# Fitting a minibinder to a bacterial short-chain dehydrogenase/reductase

The binder covers a largely nonpolar surface of a bacterial short-chain dehydrogenase/reductase (SDR), made up of helix faces, a strand edge and neighboring loops. Every structure and binding effect described here is computed rather than measured.

Target sequence: MATGTKGSLIHMGSQMGHVGGPNRALYCASKWALEGMNKAFALDLAAHGIRSNTIAPTFIETPLTKPYFEDPAFKASVLEKIKIGRIGAPEDLMGAVLFLAGDASAMMTGTSLVVDGGWTAE

Starting binder: MPRKTLIFERGGERTTVTVDDEATYERAIRDYLERIAPPLIIDPDVIPSIQVSDGDNPLDIRVN

This is the structural model for those sequences.
Amino acid sequence: MATGTKGSLIHMGSQMGHVGGPNRALYCASKWALEGMNKAFALDLAAHGIRSNTIAPTFIETPLTKPYFEDPAFKASVLEKIKIGRIGAPEDLMGAVLFLAGDASAMMTGTSLVVDGGWTAE
Amino acid sequence: MPRKTLIFERGGERTTVTVDDEATYERAIRDYLERIAPPLIIDPDVIPSIQVSDGDNPLDIRVN
Repeated sequence: MATGTKGSLIHMGSQMGHVGGPNRALYCASKWALEGMNKAFALDLAAHGIRSNTIAPTFIETPLTKPYFEDPAFKASVLEKIKIGRIGAPEDLMGAVLFLAGDASAMMTGTSLVVDGGWTAE
Repeated sequence: MPRKTLIFERGGERTTVTVDDEATYERAIRDYLERIAPPLIIDPDVIPSIQVSDGDNPLDIRVN
């Protein structure tokens, strides 16, 4: 067990760690498993002052993902599910990361901060 | 800001950064978020994550 160090572990999950998606069976399985693993980390590390949480984003446009959004049919299908009406950006996750890293989230461990523009709300 | 140590993990790569100012702290996180790609398969040794600890000491996470 870690000793003498306080900290925050932030695992990058997905909205598909909380719901399914067609043609994404292995991806969903991996992200659902991460949520379970996160809870075990939280239980094992709490006595050492270490919190463990996930961030569960929707689709985020980065240089690595941008080519996928050049397909209009794919982009339209994604935008139907993101109720806020736009593809996410790394800026949309900055607040969640800073919040989970800092003292304002001191009571949060073993849970998920969903930042998905409403995808999982329906 | 007080000094913090960040450990970024992505696709089997681990990067450690120690920061002591807000601009560098936020830039490090933003750079990581811009480079995240979906994982291909569950691998217990390849978990995309950010670890944040106070001071110069990285978290020594060993779970029995």

Each round mutates the baseline, the best binder so far, and only variants predicted to improve on it are carried forward.

## 1. p.Ile29Trp/p.Val52Ser/p.Asp60Tyr

The binder's helical Ile29 rests on target Met94 and Val97, its strand residue Val52 pairs with target Ser8 and touches Ala101, and its loop residue Asp60 grazes target Ala2. What happens when all three change?

The variant is predicted to bind far worse and has no reliable pose. Tryptophan may crowd the interface and serine may weaken nonpolar packing, but their effects cannot be separated.

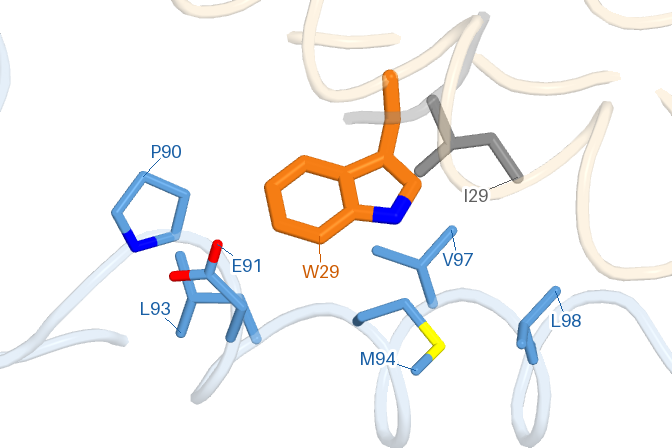
p.Ile29Trp (old side chain gray, new orange) beside target residues in blue, including Met94 and Val97. Each close-up shows one of several predicted models, with close polar atoms joined by dashes; some don't hold up in repeat predictions, and the text doesn't count them.

## 2. p.Ile50Ala

Binder Ile50, on the same strand, forms a backbone hydrogen bond with target Ile10 and lies against Val97. Is alanine enough?

The mutation is expected to hurt, and the binder's placement becomes uncertain. Alanine retains the backbone groups, so lost side-chain packing is the likely cause.

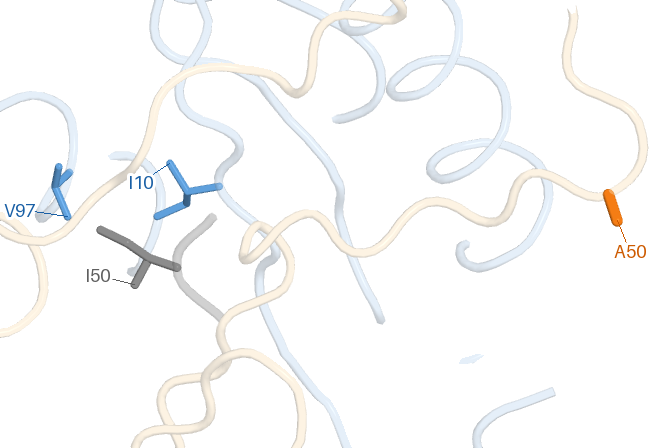
p.Ile50Ala overlaid on the baseline pose, with target Ile10 and Val97.

## 3. p.Arg30Pro

In the binder's helix, Arg30 makes a salt bridge with target Glu91 and touches Met94. How does proline fare here?

By the model, this variant is far less likely to bind, and no convincing pose emerges. Proline cannot form the salt bridge and probably distorts the helix too.

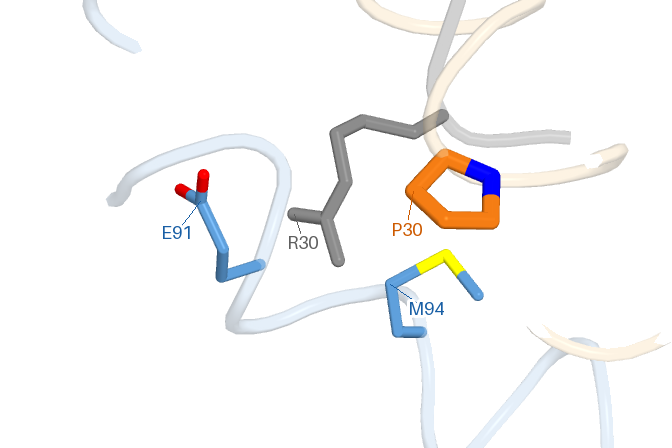
p.Arg30Pro beside target Glu91 and Met94.

## 4. p.Glu26Arg

One turn earlier, binder Glu26 lies against target Met94 and Leu98. What does reversing its charge do?

The variant is predicted to bind better and becomes the baseline. Arg26 keeps the same partners, while binder Pro38, Pro39 and Leu40 gain contacts with target Pro57, Met16 and Phe59, respectively. Arginine's longer hydrocarbon stem may suit this nonpolar patch, though the local contacts do not explain the gain.

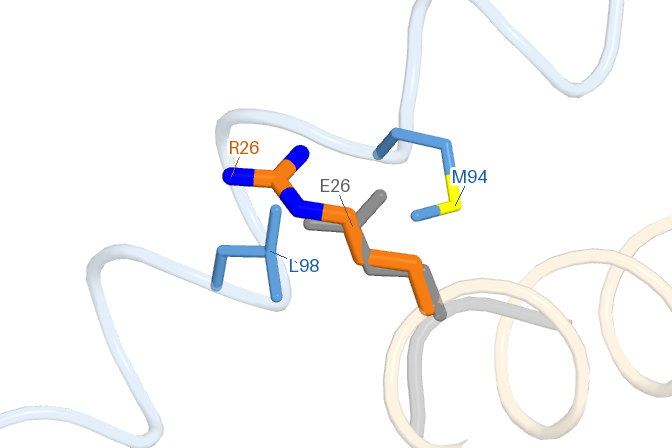
p.Glu26Arg against target Met94 and Leu98.

## 5. p.Arg35Gln

The binder's helical Arg35 only brushes target Leu64. Does its charge matter?

Predicted binding is about the same, so the baseline stays. Gln35 is equally peripheral, which may explain why. Binder Ile36 gains a backbone hydrogen bond to target Thr62, while binder Pro39 leaves target Met16.

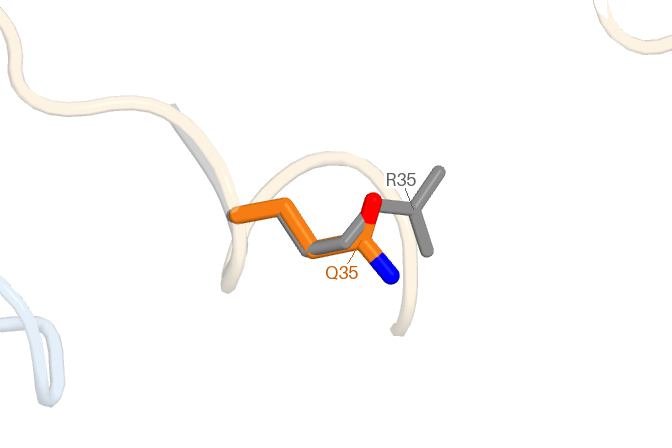
p.Arg35Gln, with no target residue near enough to draw.

## 6. p.Ile29Glu/p.Pro44Asn/p.Ile50Phe

Binder Ile29 and Ile50 both touch target Val97, and also meet Met94 and Ile10, respectively. The binder's loop residue Pro44 rests on target Leu26. What follows from replacing all three?

A far weaker binder is expected, with no dependable pose. Burying glutamate's charge or squeezing in phenylalanine could be responsible, as could losing proline's rigidity.

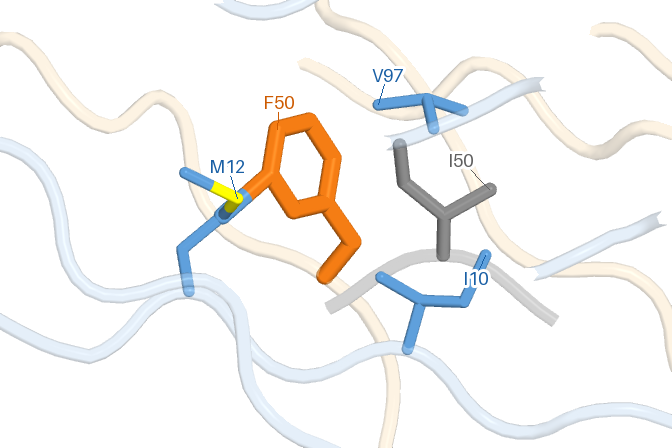
p.Ile50Phe among target Ile10, Met12 and Val97.

## 7. p.Glu22Asp/p.Pro38Phe/p.Ile61Phe

In the binder's helix, Glu22 has no steady partner and Pro38 touches target Pro57 and Ile60. Its loop residue Ile61 meets target Leu9 and Ile50. What do a shorter acid and two aromatic rings bring?

Predicted binding hardly moves, and none is kept. Phe38 additionally reaches target Met12, Thr62 and Leu93, and Phe61 meets target Met1, Leu9 and Leu45. Other helix residues lose contact with target Met94 and Met12, perhaps cancelling any benefit.

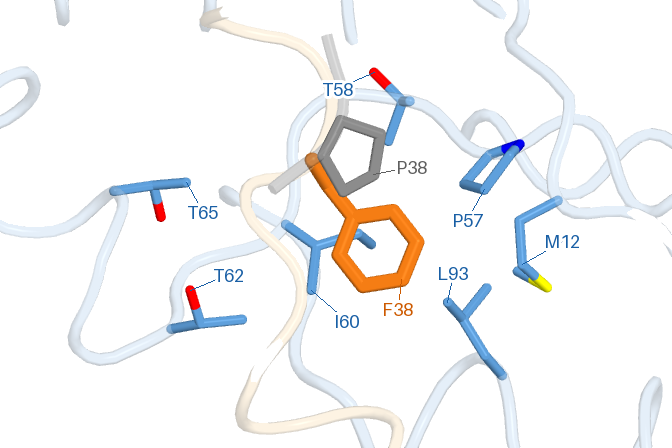
p.Pro38Phe with target residues including Met12, Pro57, Ile60 and Leu93.

## 8. p.Leu59Thr

From a binder loop, Leu59 touches target Gly7 and Ile50. Can a smaller, more polar residue serve?

The variant is about as likely to bind, by the model, and is not kept. Thr59 still touches target Ile50, which may suffice, although binder Gln51 loses target Leu9.

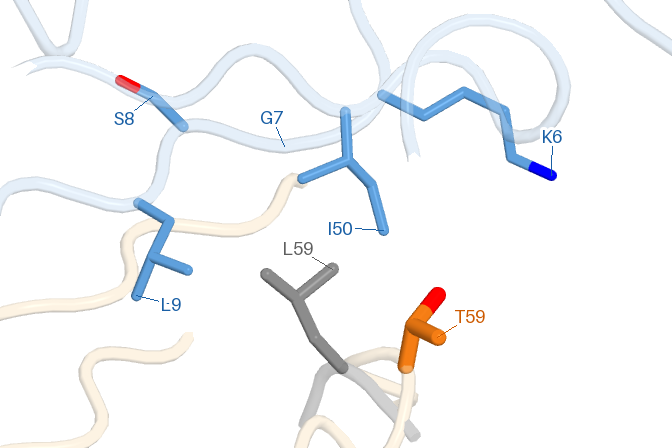
p.Leu59Thr near target Gly7, Leu9 and Ile50.

## 9. p.Ile36Val/p.Val52Glu/p.Leu59Ser

The binder's helical Ile36 touches target Met12, its Val52 meets target Ser8 and Ala101, and its Leu59 meets target Gly7 and Ile50. What if two shrink and one takes a charge?

The combination is expected to hurt greatly, leaving no trustworthy pose. Glutamate beside nonpolar target Ala101 is a plausible cause, but it is not tested alone.

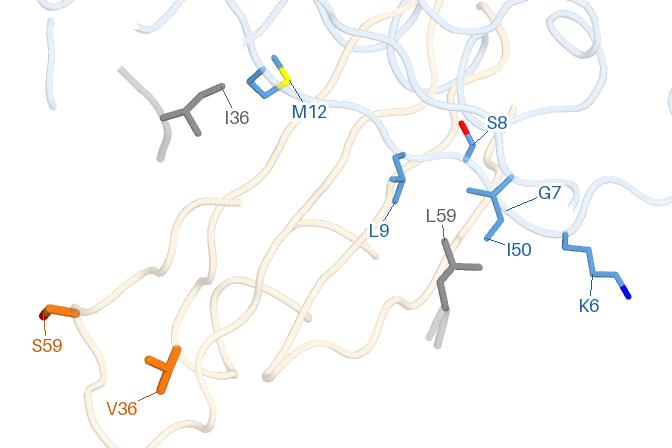
p.Leu59Ser and p.Ile36Val overlaid on the baseline pose, near target Gly7, Met12 and Ile50.

## 10. p.Ile42Tyr

Binder Ile42, in the loop after the helix, leans on target Arg24. Does an aromatic ring change anything?

Little changes in predicted binding, and the baseline stands. Tyr42 settles against target Leu26 and Tyr27, while binder Pro39 trades target Met16 for a backbone hydrogen bond to Tyr27, apparently an even exchange.

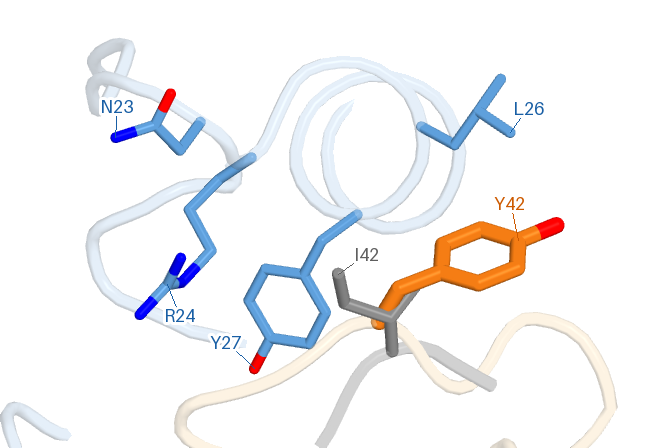
p.Ile42Tyr beside target Arg24, Leu26 and Tyr27.

## 11. p.Ser49Ala

On the binder's strand, Ser49 skims target Ile10, His11 and Met12. Is its hydroxyl needed?

An equally strong binder is expected, so serine stays. Ala49 touches just as lightly, suggesting that the hydroxyl contributes little. Elsewhere, the helix gains target Thr65 but loses contacts with Leu64, Pro57 and Met16.

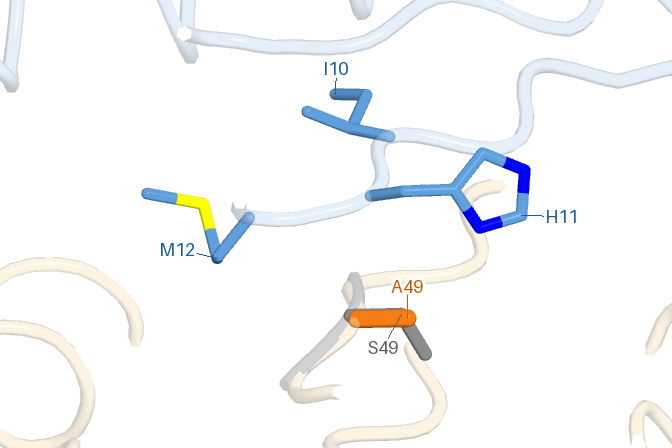
p.Ser49Ala alongside target Ile10, His11 and Met12.

## 12. p.Leu40Lys

Near the end of the binder's helix, Leu40 nestles among target Phe59, Thr65, Tyr68 and Phe74. Can lysine take its place?

Binding is predicted to worsen. Lys40 merely grazes target Tyr27, and neighboring contacts with target Leu64 and Met16 disappear. The aromatic cluster probably disfavors a charge.

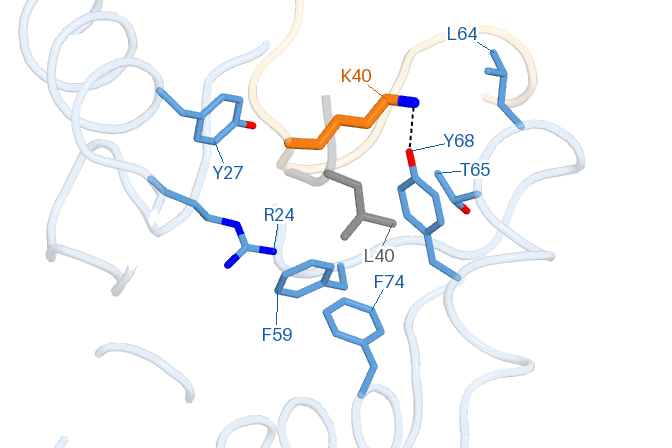
p.Leu40Lys with target residues including Tyr27, Phe59, Tyr68 and Phe74.

## 13. p.Ile42Asp

Binder Ile42 still rests on target Arg24. How does a small acid compare?

This variant is more likely to bind, by the model, and becomes the baseline. Asp42 touches target Tyr27 and forms a salt bridge with Lys31, while binder Ile36 gains a backbone hydrogen bond to target Thr62. The charge pairing, unavailable to isoleucine or tyrosine, probably helps.

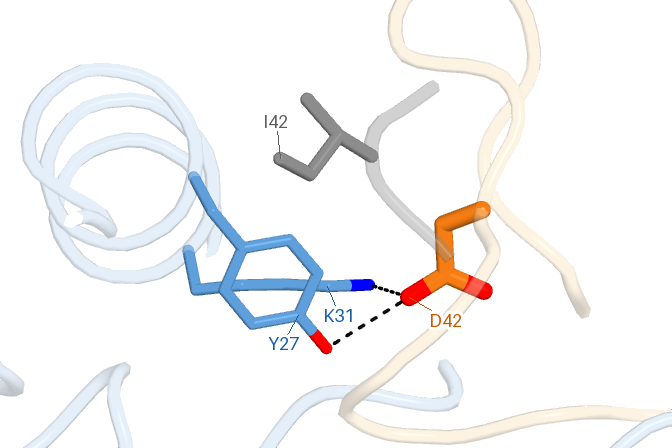
p.Ile42Asp with target Tyr27 and Lys31, the old binder overlaid on the new pose.

## 14. p.Arg35Gln

Binder Arg35 remains in glancing contact with target Leu64. Does glutamine behave differently with Asp42 present?

Predicted binding is again essentially unchanged, and arginine stays. Gln35 also just brushes target Leu64, consistent with a minor role.

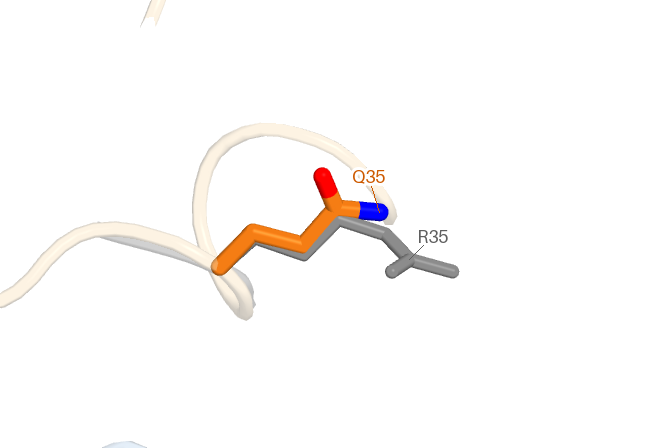
p.Arg35Gln, without any target residue in drawing range.

## 15. p.Pro39Tyr/p.Asp42Ile/p.Asp60Gly

The binder's helical Pro39 touches target Met16, Tyr27 and Phe59. In its loops, Asp42 pairs with target Lys31 and Asp60 lacks a steady partner. What comes of replacing the proline and both acids?

The result is expected to be a stronger binder and becomes the baseline. Tyr39 makes a backbone hydrogen bond to target Tyr27, while Ile42 and Gly60 scarcely reach the target. Binder Glu34 and Ala37 gain target Thr62, and Ala37 also gains Ile60. This repacking may outweigh the lost salt bridge, but no single mutation can be credited.

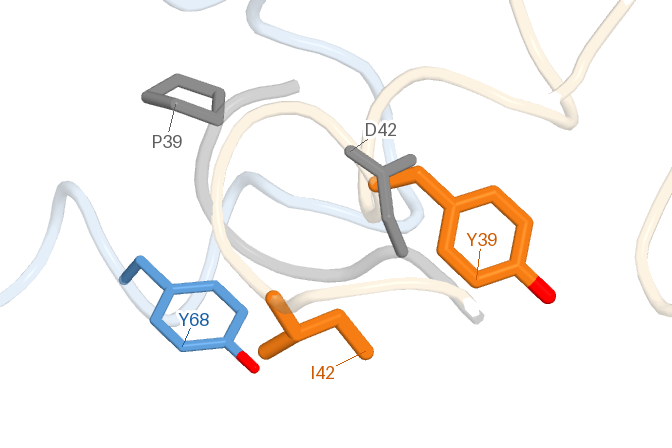
p.Pro39Tyr and p.Asp42Ile near target Tyr68, the old binder overlaid on the new pose.

## 16. p.Ala37Thr

The binder's helical Ala37 now sits against target Ile60 and Thr62. Would a larger side chain with a hydroxyl suit it?

The variant is predicted to bind worse. Thr37 keeps both partners and adds a hydrogen bond to target Thr62, but binder Leu40 loses target Ile60. Branched threonine may strain the helix or displace its neighbors.

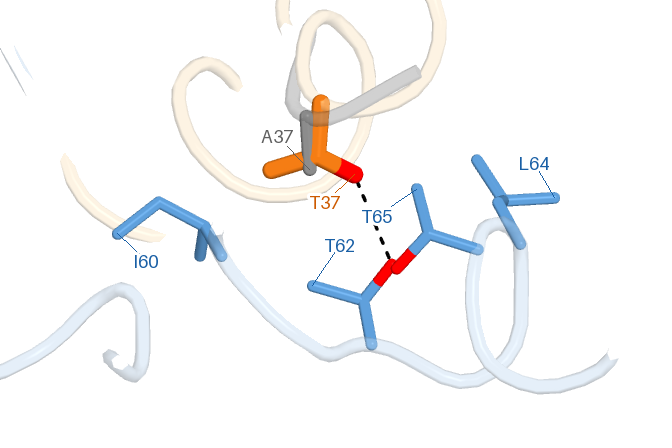
p.Ala37Thr beside target Ile60, Thr62, Leu64 and Thr65.

## What this target wants

The best design carries p.Glu26Arg/p.Pro39Tyr/p.Asp60Gly and is predicted to bind far better than the start, with a confidently modelled interface.

Final binder: MPRKTLIFERGGERTTVTVDDEATYRRAIRDYLERIAPYLIIDPDVIPSIQVSDGDNPLGIRVN

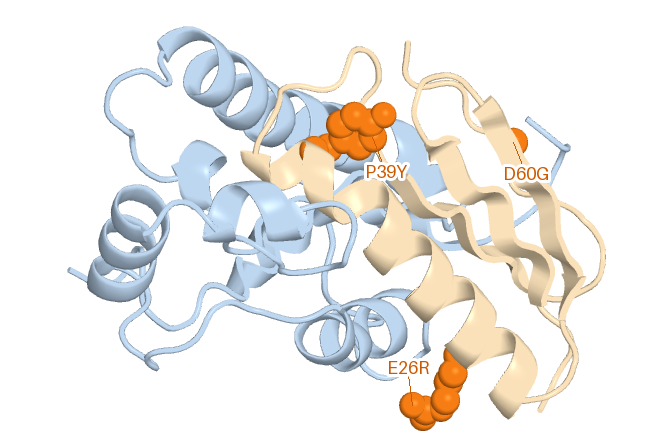
The final complex, with the target pale blue, the binder pale orange and side chains differing from the start as orange spheres.

The predictions favor a binder helix that lays nonpolar Ile29 and Leu33 against target Met94 and Val97, flanked by Arg26 and by Arg30, which pairs with target Glu91. They also favor a strand that pairs with target Ile10 and Ser8 through hydrophobic Ile50 and Val52. The evidence for binder positions 29 and 52 comes from combined mutations, and for 33 from contacts alone.

Near the helix end, the model prefers small Ala37 and nonpolar Leu40. Aspartate at binder position 42 is favored alongside Pro39, though the best design does without it. Positions 35, 49 and 59 tolerate the single mutations tried.

The predictions argue against proline in mid-helix, trimming binder Ile50, and placing charges in nonpolar patches. An added hydrogen bond alone does not ensure better predicted binding.